User: The target is UPF0235 protein DIC42_00480, from Alphaproteobacteria: MLFCPPLKDMPIKETLDGVILYIKVTPNAVKNKIGSIEAGQFHTTLKIFIQEPAVDGKANKAVIHFLQNLFNCPKNAISIQSGQLQRAKSVLITGFNAKDIIKKII

The starting binder is a nanobody, numbered sequentially along its chain: QVQLVESGGGLVQPGGSLRLSCAASRSDYVFIYYGWYRQAPGKERESVASHRVRSEIKYADSVKGRFTISRDNAKNTVYLQMNSLKPEDTAVYYCTTRDYEEEEPSWGQGTQVTVSS

The predicted pose of the binder on its target:
């Protein structure tokens, strides 16, 4: 648990390394898109729909590619920090402040 | 921290329209929550319309289909389009907003809307 809790109502957390975005992935979707912000036990989560299946890392690669396009950033700016094998993931995004991230997901 | 300034109120005949505006004083303000409340004389303040981003917009039953809430982040402004106005819509209208860093909503000072023949 970090010193600062996640921002109220937003699925993000500021860290010394960048901004953590909390997502929940729905694979096999009709199209790639962002959905609602939903409540969770410890923080809110941004729902993300991905066409690719959750097989052999395809969904994770698709999530990273989707976020790269959304934030228009280099590949190495986005990394999955936790939840590689789960639908609920935390993603580190470098080179952006919290306001920049929020503007792209609202 | 943020000052909210409402405008667009006034006197209008039944069936008329008004558009309320609510401008935030900070150019870097990002509306993650915004809404309109109203208070008629002798009544409690009630929610009219509200929106938390990436969730559905909520309207009071009495205004559904007649009122539309919206925002323009480039202008740091929230709007309430009020159509088909009725005498029972007469009230002081208050704008409320939150930026992602704020713990509590900010409130405007209110703008009077009077619907009367």
């Amino acid at each position: 648990m970090l010193f600062c809790p996640p921002l109220k109502d937003m699925p993000i957390k500021e860290t010394l390394d960048g901004v953590i975005l909390y997502i929940k992935v729905t694979p096999n979707a009709v199209k790639n898109k962002i959905g609602s912000i939903e409540a969770g036990q410890f923080h809110t989560t941004l729902k993300i729909f991905i066409q690719e299946p959750a097989v052999d890392g395809k969904a994770n690669k698709a999530v990273i590619h989707f976020l790269q396009n959304l934030f228009n950033c280099p590949k190495n700016a986005i990394s999955i920090q936790s939840g590689q094998l789960q639908r609920a993931k935390s993603v580190l995004i470098t080179g952006f402040n919290a306001k920049d991230i929020i503007k792209k997901i609202i | 921290q943020v000052q909210l300034v409402e405008s667009g109120g006034g006197l209008v005949q039944p069936g008329g329209s008004l558009r309320l505006s609510c401008a935030a004083s900070r150019s870097d303000y990002v509306f993650i929550y915004y809404g309109w409340y109203r208070q008629a004389p002798g009544k409690e303040r009630e929610s009219v319309a509200s929106h938390r981003v990436r969730s559905e917009i909520k309207y009071a039953d009495s205004v559904k289909g007649r009122f539309t809430i919206s925002r323009d982040n480039a202008k740091n402004t929230v709007y309430l389009q009020m159509n088909s106005l009725k005498p029972e819509d007469t009230a002081v209208y208050y704008c409320t907003t939150r930026d992602y860093e704020e713990e509590e909503p900010s409130w405007g000072q209110g703008t009077q809307v009077t619907v009367s023949s």

Where do they meet?

Model: The site combines the target's loop around L7 to M10, its strand from I34 to I37, and its C-terminal helix and tail. The binder's CDR1 faces target M10, K99 and K103, CDR2 reaches the strand and I106, and CDR3 meets L7, D9 and the helix. Every structure and outcome here comes from a prediction model, not from laboratory measurement.

User: What does V to A at position 53 of the binder do?

Model: The edit is predicted to be harmless, with no clear gain, so the starting design stays. In CDR2, alanine rests against target I106 as valine does, and binder framework residue R71 gains a hydrogen bond to the I106 backbone. A smaller nonpolar group seems sufficient here.

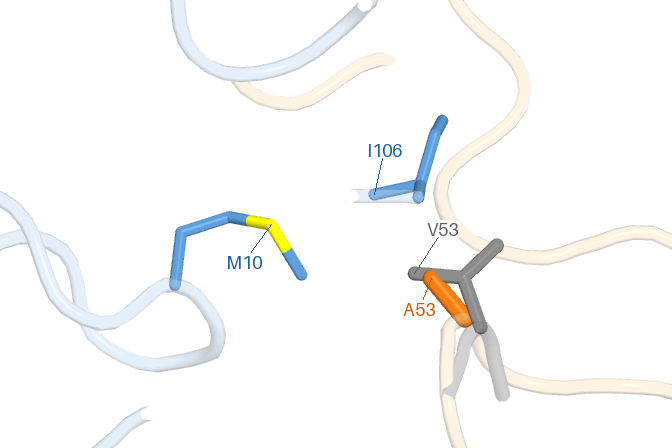
V to A at position 53 near target M10 and I106, with the old side chain gray, the new one orange and target residues blue. Each close-up shows one of several predicted models, with close polar atoms joined by dashes; only those that persist from model to model count as bonds in the text.

User: And I to Q at position 32?

Model: This mutant is expected to be a much weaker binder. I32, in CDR1, lies against target M10, whereas with glutamine the model cannot place the binder reliably. A polar amide is probably a poor partner for that greasy methionine.

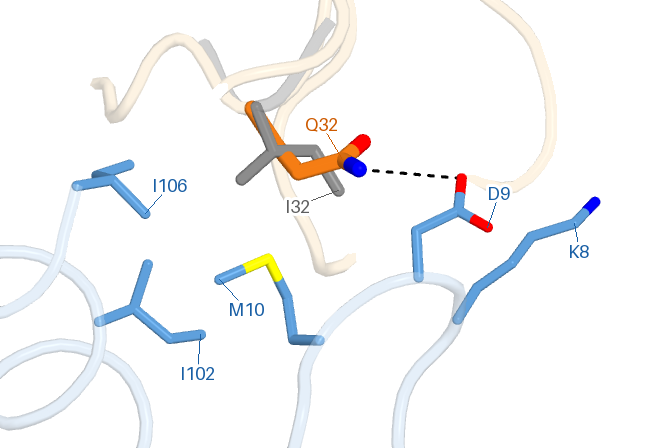
I to Q at position 32, with target D9, M10, I102 and I106.

User: What about R to F at position 54?

Model: That is predicted to be damaging. R54, in CDR2, hydrogen-bonds to the target backbone at I34, G35 and I105, and pairs its own backbone with I37. Phenylalanine touches target M10, S36, I37, L46 and I106 but loses those bonds, and binder I32 leaves M10. Binder R71 gains contact with I106 and binder D99 forms a salt bridge with target K99, apparently without making up the loss.

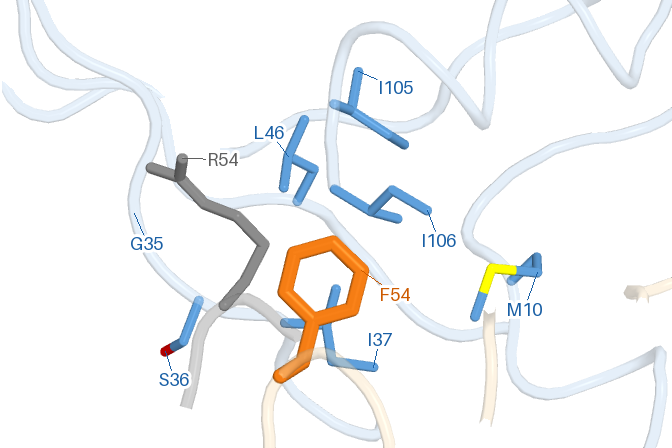
R to F at position 54, among target M10, S36, I37, L46 and I106.

User: How does E to T at position 101 fare?

Model: It is predicted to be beneficial, and this mutant becomes the best design so far. Neither residue at this CDR3 position keeps a steady hold on the target, so contacts do not explain the gain. Removing a charge from an acidic loop might alter its shape.

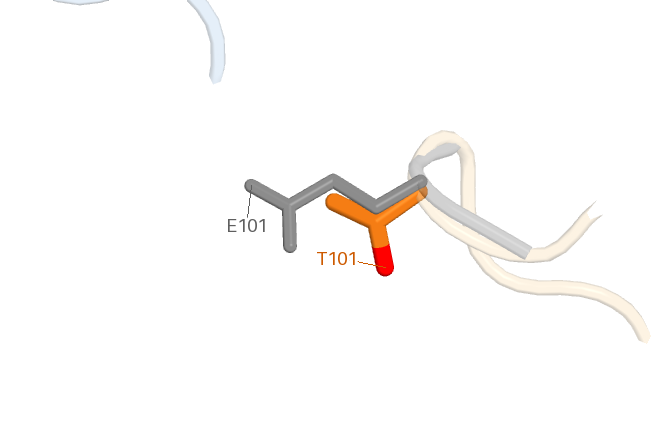
E to T at position 101, with no target residue close enough to draw.

User: With T101 in place, what does R to L at position 52 do?

Model: A weaker binder is expected, so R52 stays. This CDR2 arginine has no persistent target contact, while leucine reaches target L7. The new nonpolar contact leaves the setback unexplained.

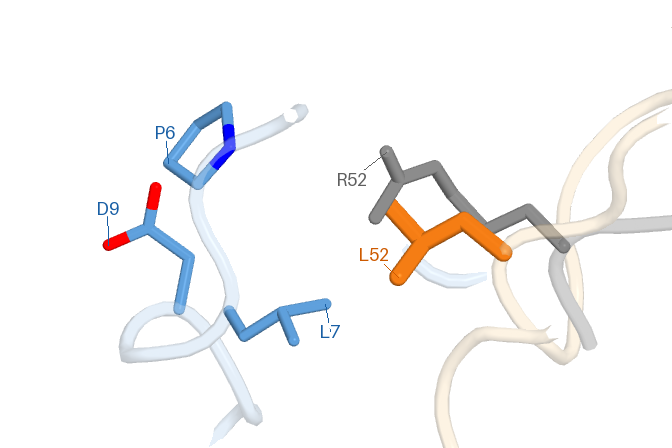
R to L at position 52, beside target P6, L7 and D9.

User: And R to N at position 54?

Model: The edit is predicted to be very harmful. Arginine stretches along the target strand and bonds to the backbone of I34 and I105, but the asparagine mutant has no dependable placement. Asparagine can donate hydrogen bonds too, so its shorter reach and missing charge may be the problem.

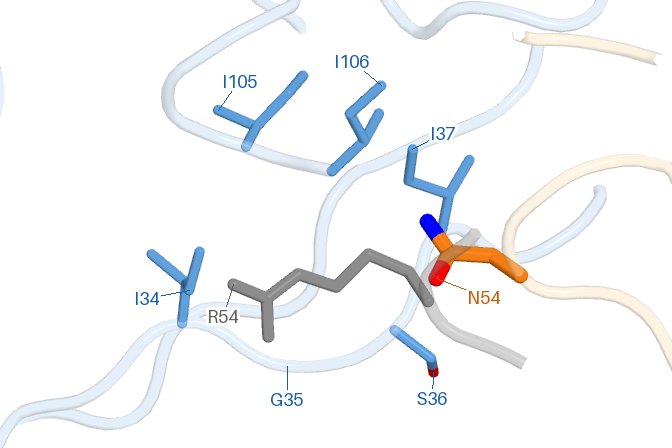
R to N at position 54, with target I34 to I37, I105 and I106.

User: What happens with D to Q at position 28?

Model: It is predicted to be deleterious. D28, in CDR1, forms a salt bridge with target K99 in the starting design, though it only grazes it in the best design so far. Glutamine makes fuller contact with K99 but is uncharged, suggesting that attraction to the lysine matters more than touching it.

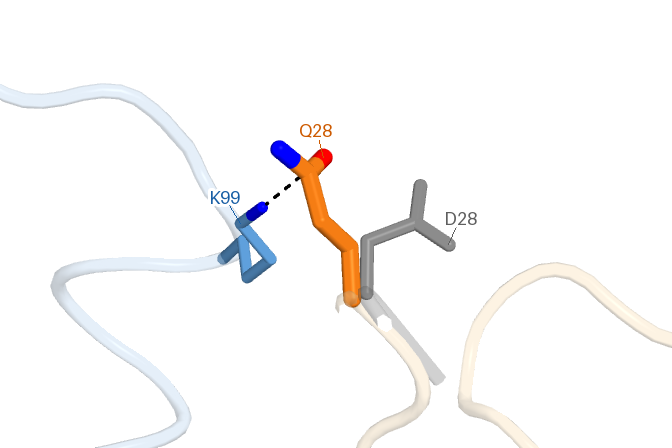
D to Q at position 28, next to target K99.

User: What about R to N at position 98?

Model: This mutant is expected to be a weaker binder. R98, in CDR3, forms a salt bridge with target D9, whereas asparagine merely brushes target P6. Binder Y37 gains contact with target F3 and a hydrogen bond to its backbone, which seemingly cannot replace the charge pair.

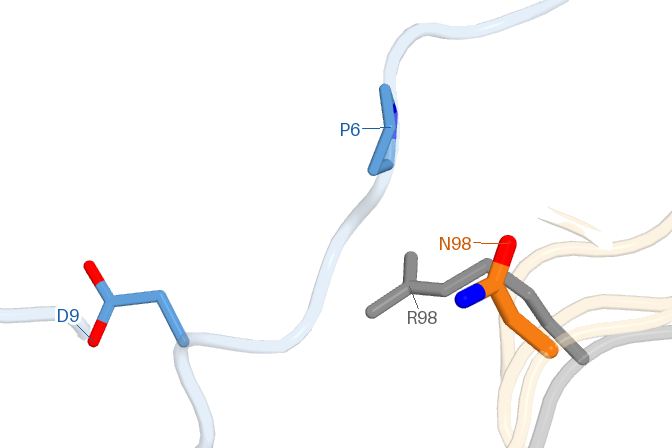
R to N at position 98, near target P6 and D9.

User: How does V to N at position 53 turn out?

Model: It is predicted to be severely damaging. Valine sits against target I106, and with asparagine no convincing complex emerges. Since alanine is tolerated, the likely trouble is a polar, somewhat larger group against a nonpolar surface.

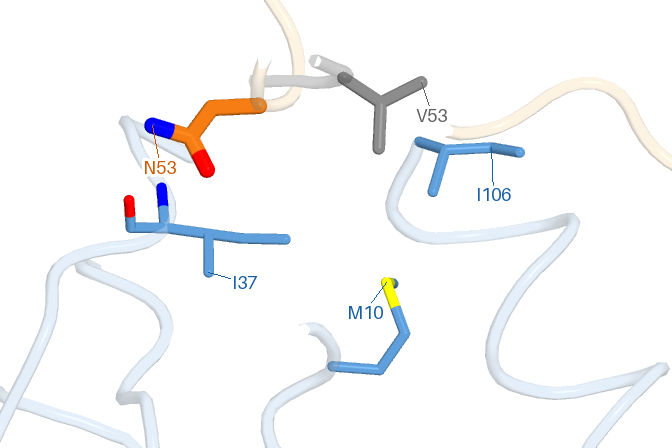
V to N at position 53, overlaid on the earlier design's pose, with target M10, I37 and I106.

User: And V to L at position 53?

Model: A far weaker binder is expected here too. Leucine is nonpolar, yet valine's contact with target I106 gives way to an uncertain binding arrangement. Taken with alanine and asparagine, this suggests a tight space that admits only small nonpolar side chains.

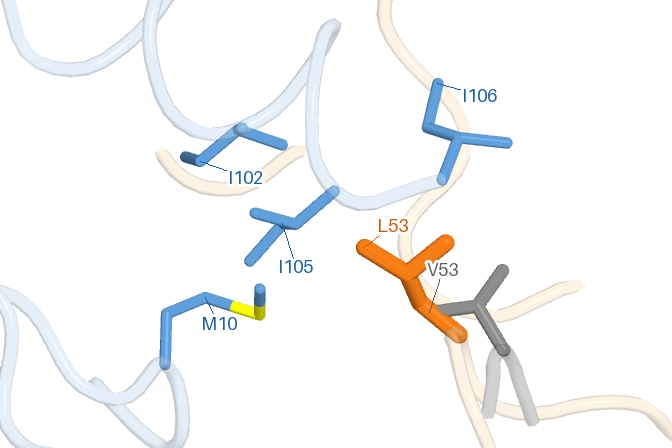
V to L at position 53, with target M10, I102, I105 and I106.

User: What does D to T at position 28 do?

Model: The edit is predicted to be harmful. Threonine skims target K99 just as aspartate does, so the contacts show little difference. Both uncharged replacements fare worse, which points to a useful negative charge near the lysine.

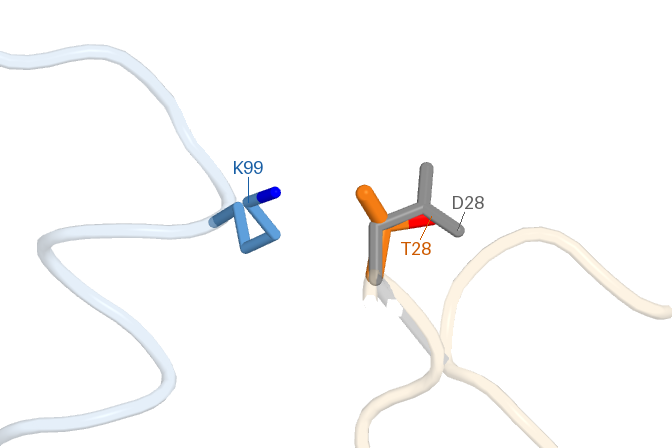
D to T at position 28, beside target K99.

User: What about I to Y at position 32?

Model: That is predicted to be strongly deleterious. Isoleucine nestles against target M10, while the tyrosine mutant settles into no trustworthy position. The large ring and its hydroxyl may not fit there.

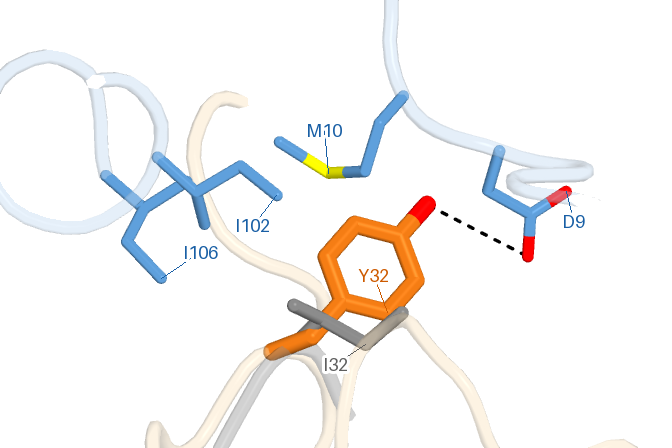
I to Y at position 32, among target D9, M10, I102 and I106.

User: And I to V at position 32?

Model: Valine is predicted to be tolerated, without a clear advantage, so I32 stays. It preserves the contact with target M10, while binder R52 and R98 gain contacts with target D9 and K8, respectively. Unlike glutamine and tyrosine, it is compact and wholly nonpolar, which seems to be what this spot needs.

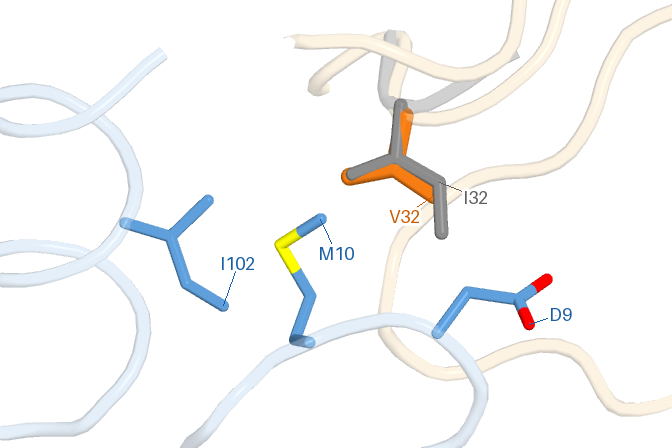
I to V at position 32, with target D9, M10 and I102.

User: How does R to Y at position 54 fare?

Model: This mutant is expected to be a much weaker binder. In place of arginine's bonds to the backbone of target I34, I37 and I105, there is no reliably modelled interface. None of the replacements offers a long, flexible chain with a charged hydrogen-bonding tip, which may be why all fall short.

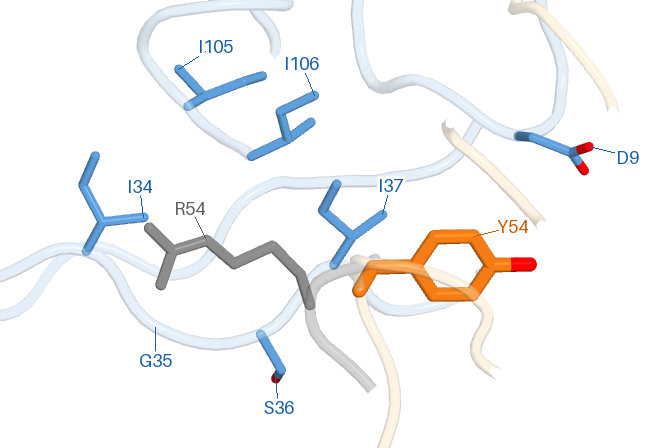
R to Y at position 54, overlaid on the earlier design's pose, with target I34 to I37, I105 and I106.

User: What about Y to A at position 100?

Model: The edit is predicted to be highly damaging. Y100, in CDR3, spreads its ring over target L7, K99 and I102, and with alanine the binder's placement becomes doubtful. A methyl group presumably cannot cover that surface.

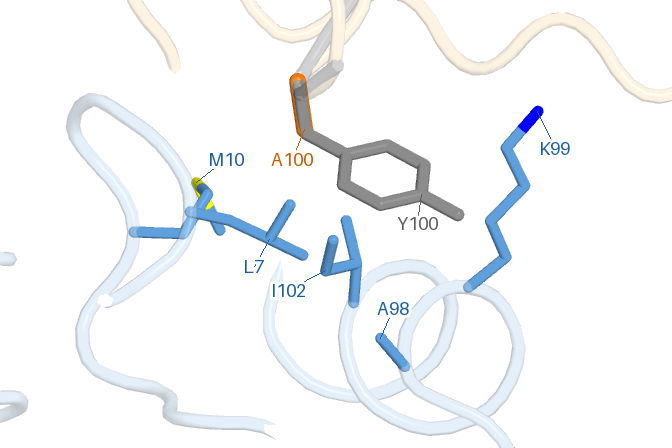
Y to A at position 100, near target L7, A98, K99 and I102.

User: What does F to I at position 31 do?

Model: It is predicted to be advantageous, making this the best design so far, with both I31 and T101. Either residue at this CDR1 position only brushes target I106, so contacts do not account for the gain. Isoleucine may help the loop settle.

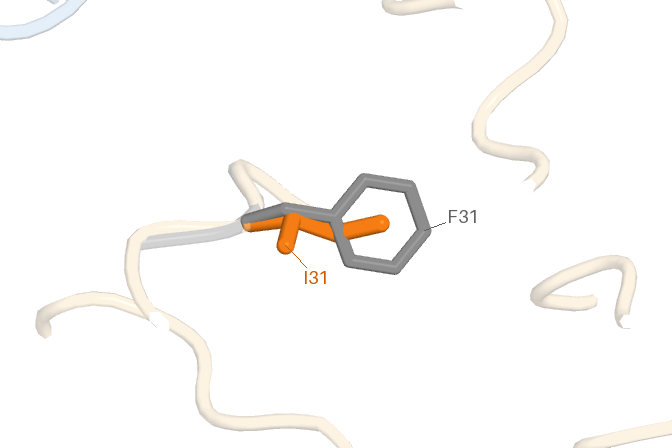
F to I at position 31, with no target residue near enough to show.

User: On that design, what does R to L at position 52 do?

Model: This time it is predicted to be helpful, and L52 joins the best design so far. Arginine only grazes target D9 and I37, whereas leucine rests against D9, and binder Y100 loses contact with target L7. The earlier L52 mutant, which fares worse, differs only in having F31, so the effect seems to depend on that residue, though the contacts do not show why.

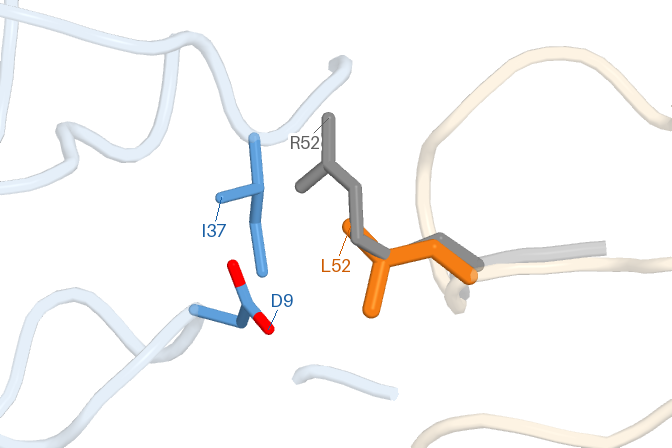
R to L at position 52, beside target D9 and I37.

User: And S to D at position 55?

Model: A far weaker binder is expected, so S55 stays. This CDR2 serine lightly touches target I37, while aspartate forms a salt bridge with target K8. Binder R54 gains contact with target I106 but loses its bonds to the backbone of I37 and I105, and binder R71 loses its bond to I106. The new charge pair may pull the loop out of position.

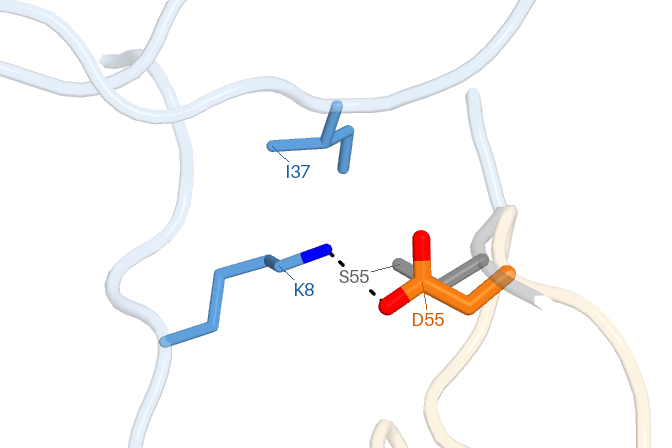
S to D at position 55, with target K8 and I37.

User: Which design is best overall?

Model: It carries F to I at position 31, R to L at position 52 and E to T at position 101. It is expected to be a much stronger binder than the start, and its interface is modelled with confidence.

Its sequence is: QVQLVESGGGLVQPGGSLRLSCAASRSDYVIIYYGWYRQAPGKERESVASHLVRSEIKYADSVKGRFTISRDNAKNTVYLQMNSLKPEDTAVYYCTTRDYTEEEPSWGQGTQVTVSS

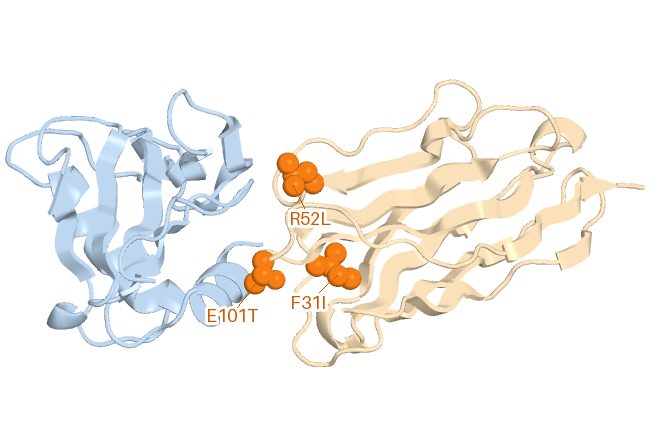
The whole final complex, with the target pale blue, the binder pale orange and the side chains that differ from the start as orange spheres.

User: What does this target want from a binder?

Model: The predictions favor arginine at binder position 54, bonding to the backbone of target I34, G35 and I105 and pairing with I37. Around it, they favor a compact nonpolar residue at 32 against target M10, a small one at 53 against I106, and the broad ring of Y100 over K99 and I102. Binder R98 pairs with target D9, and an acid at 28 seems useful near K99. Binder V30 and R71 also contact the target but are untested.

Away from the main contacts, the predictions favor T101 and I31, with L52 helping only alongside I31. They argue against polar or bulky groups at 32 and 53, shrinking Y100, removing the charges at 28, 54 or 98, and adding a salt bridge at 55 at the expense of backbone hydrogen bonds.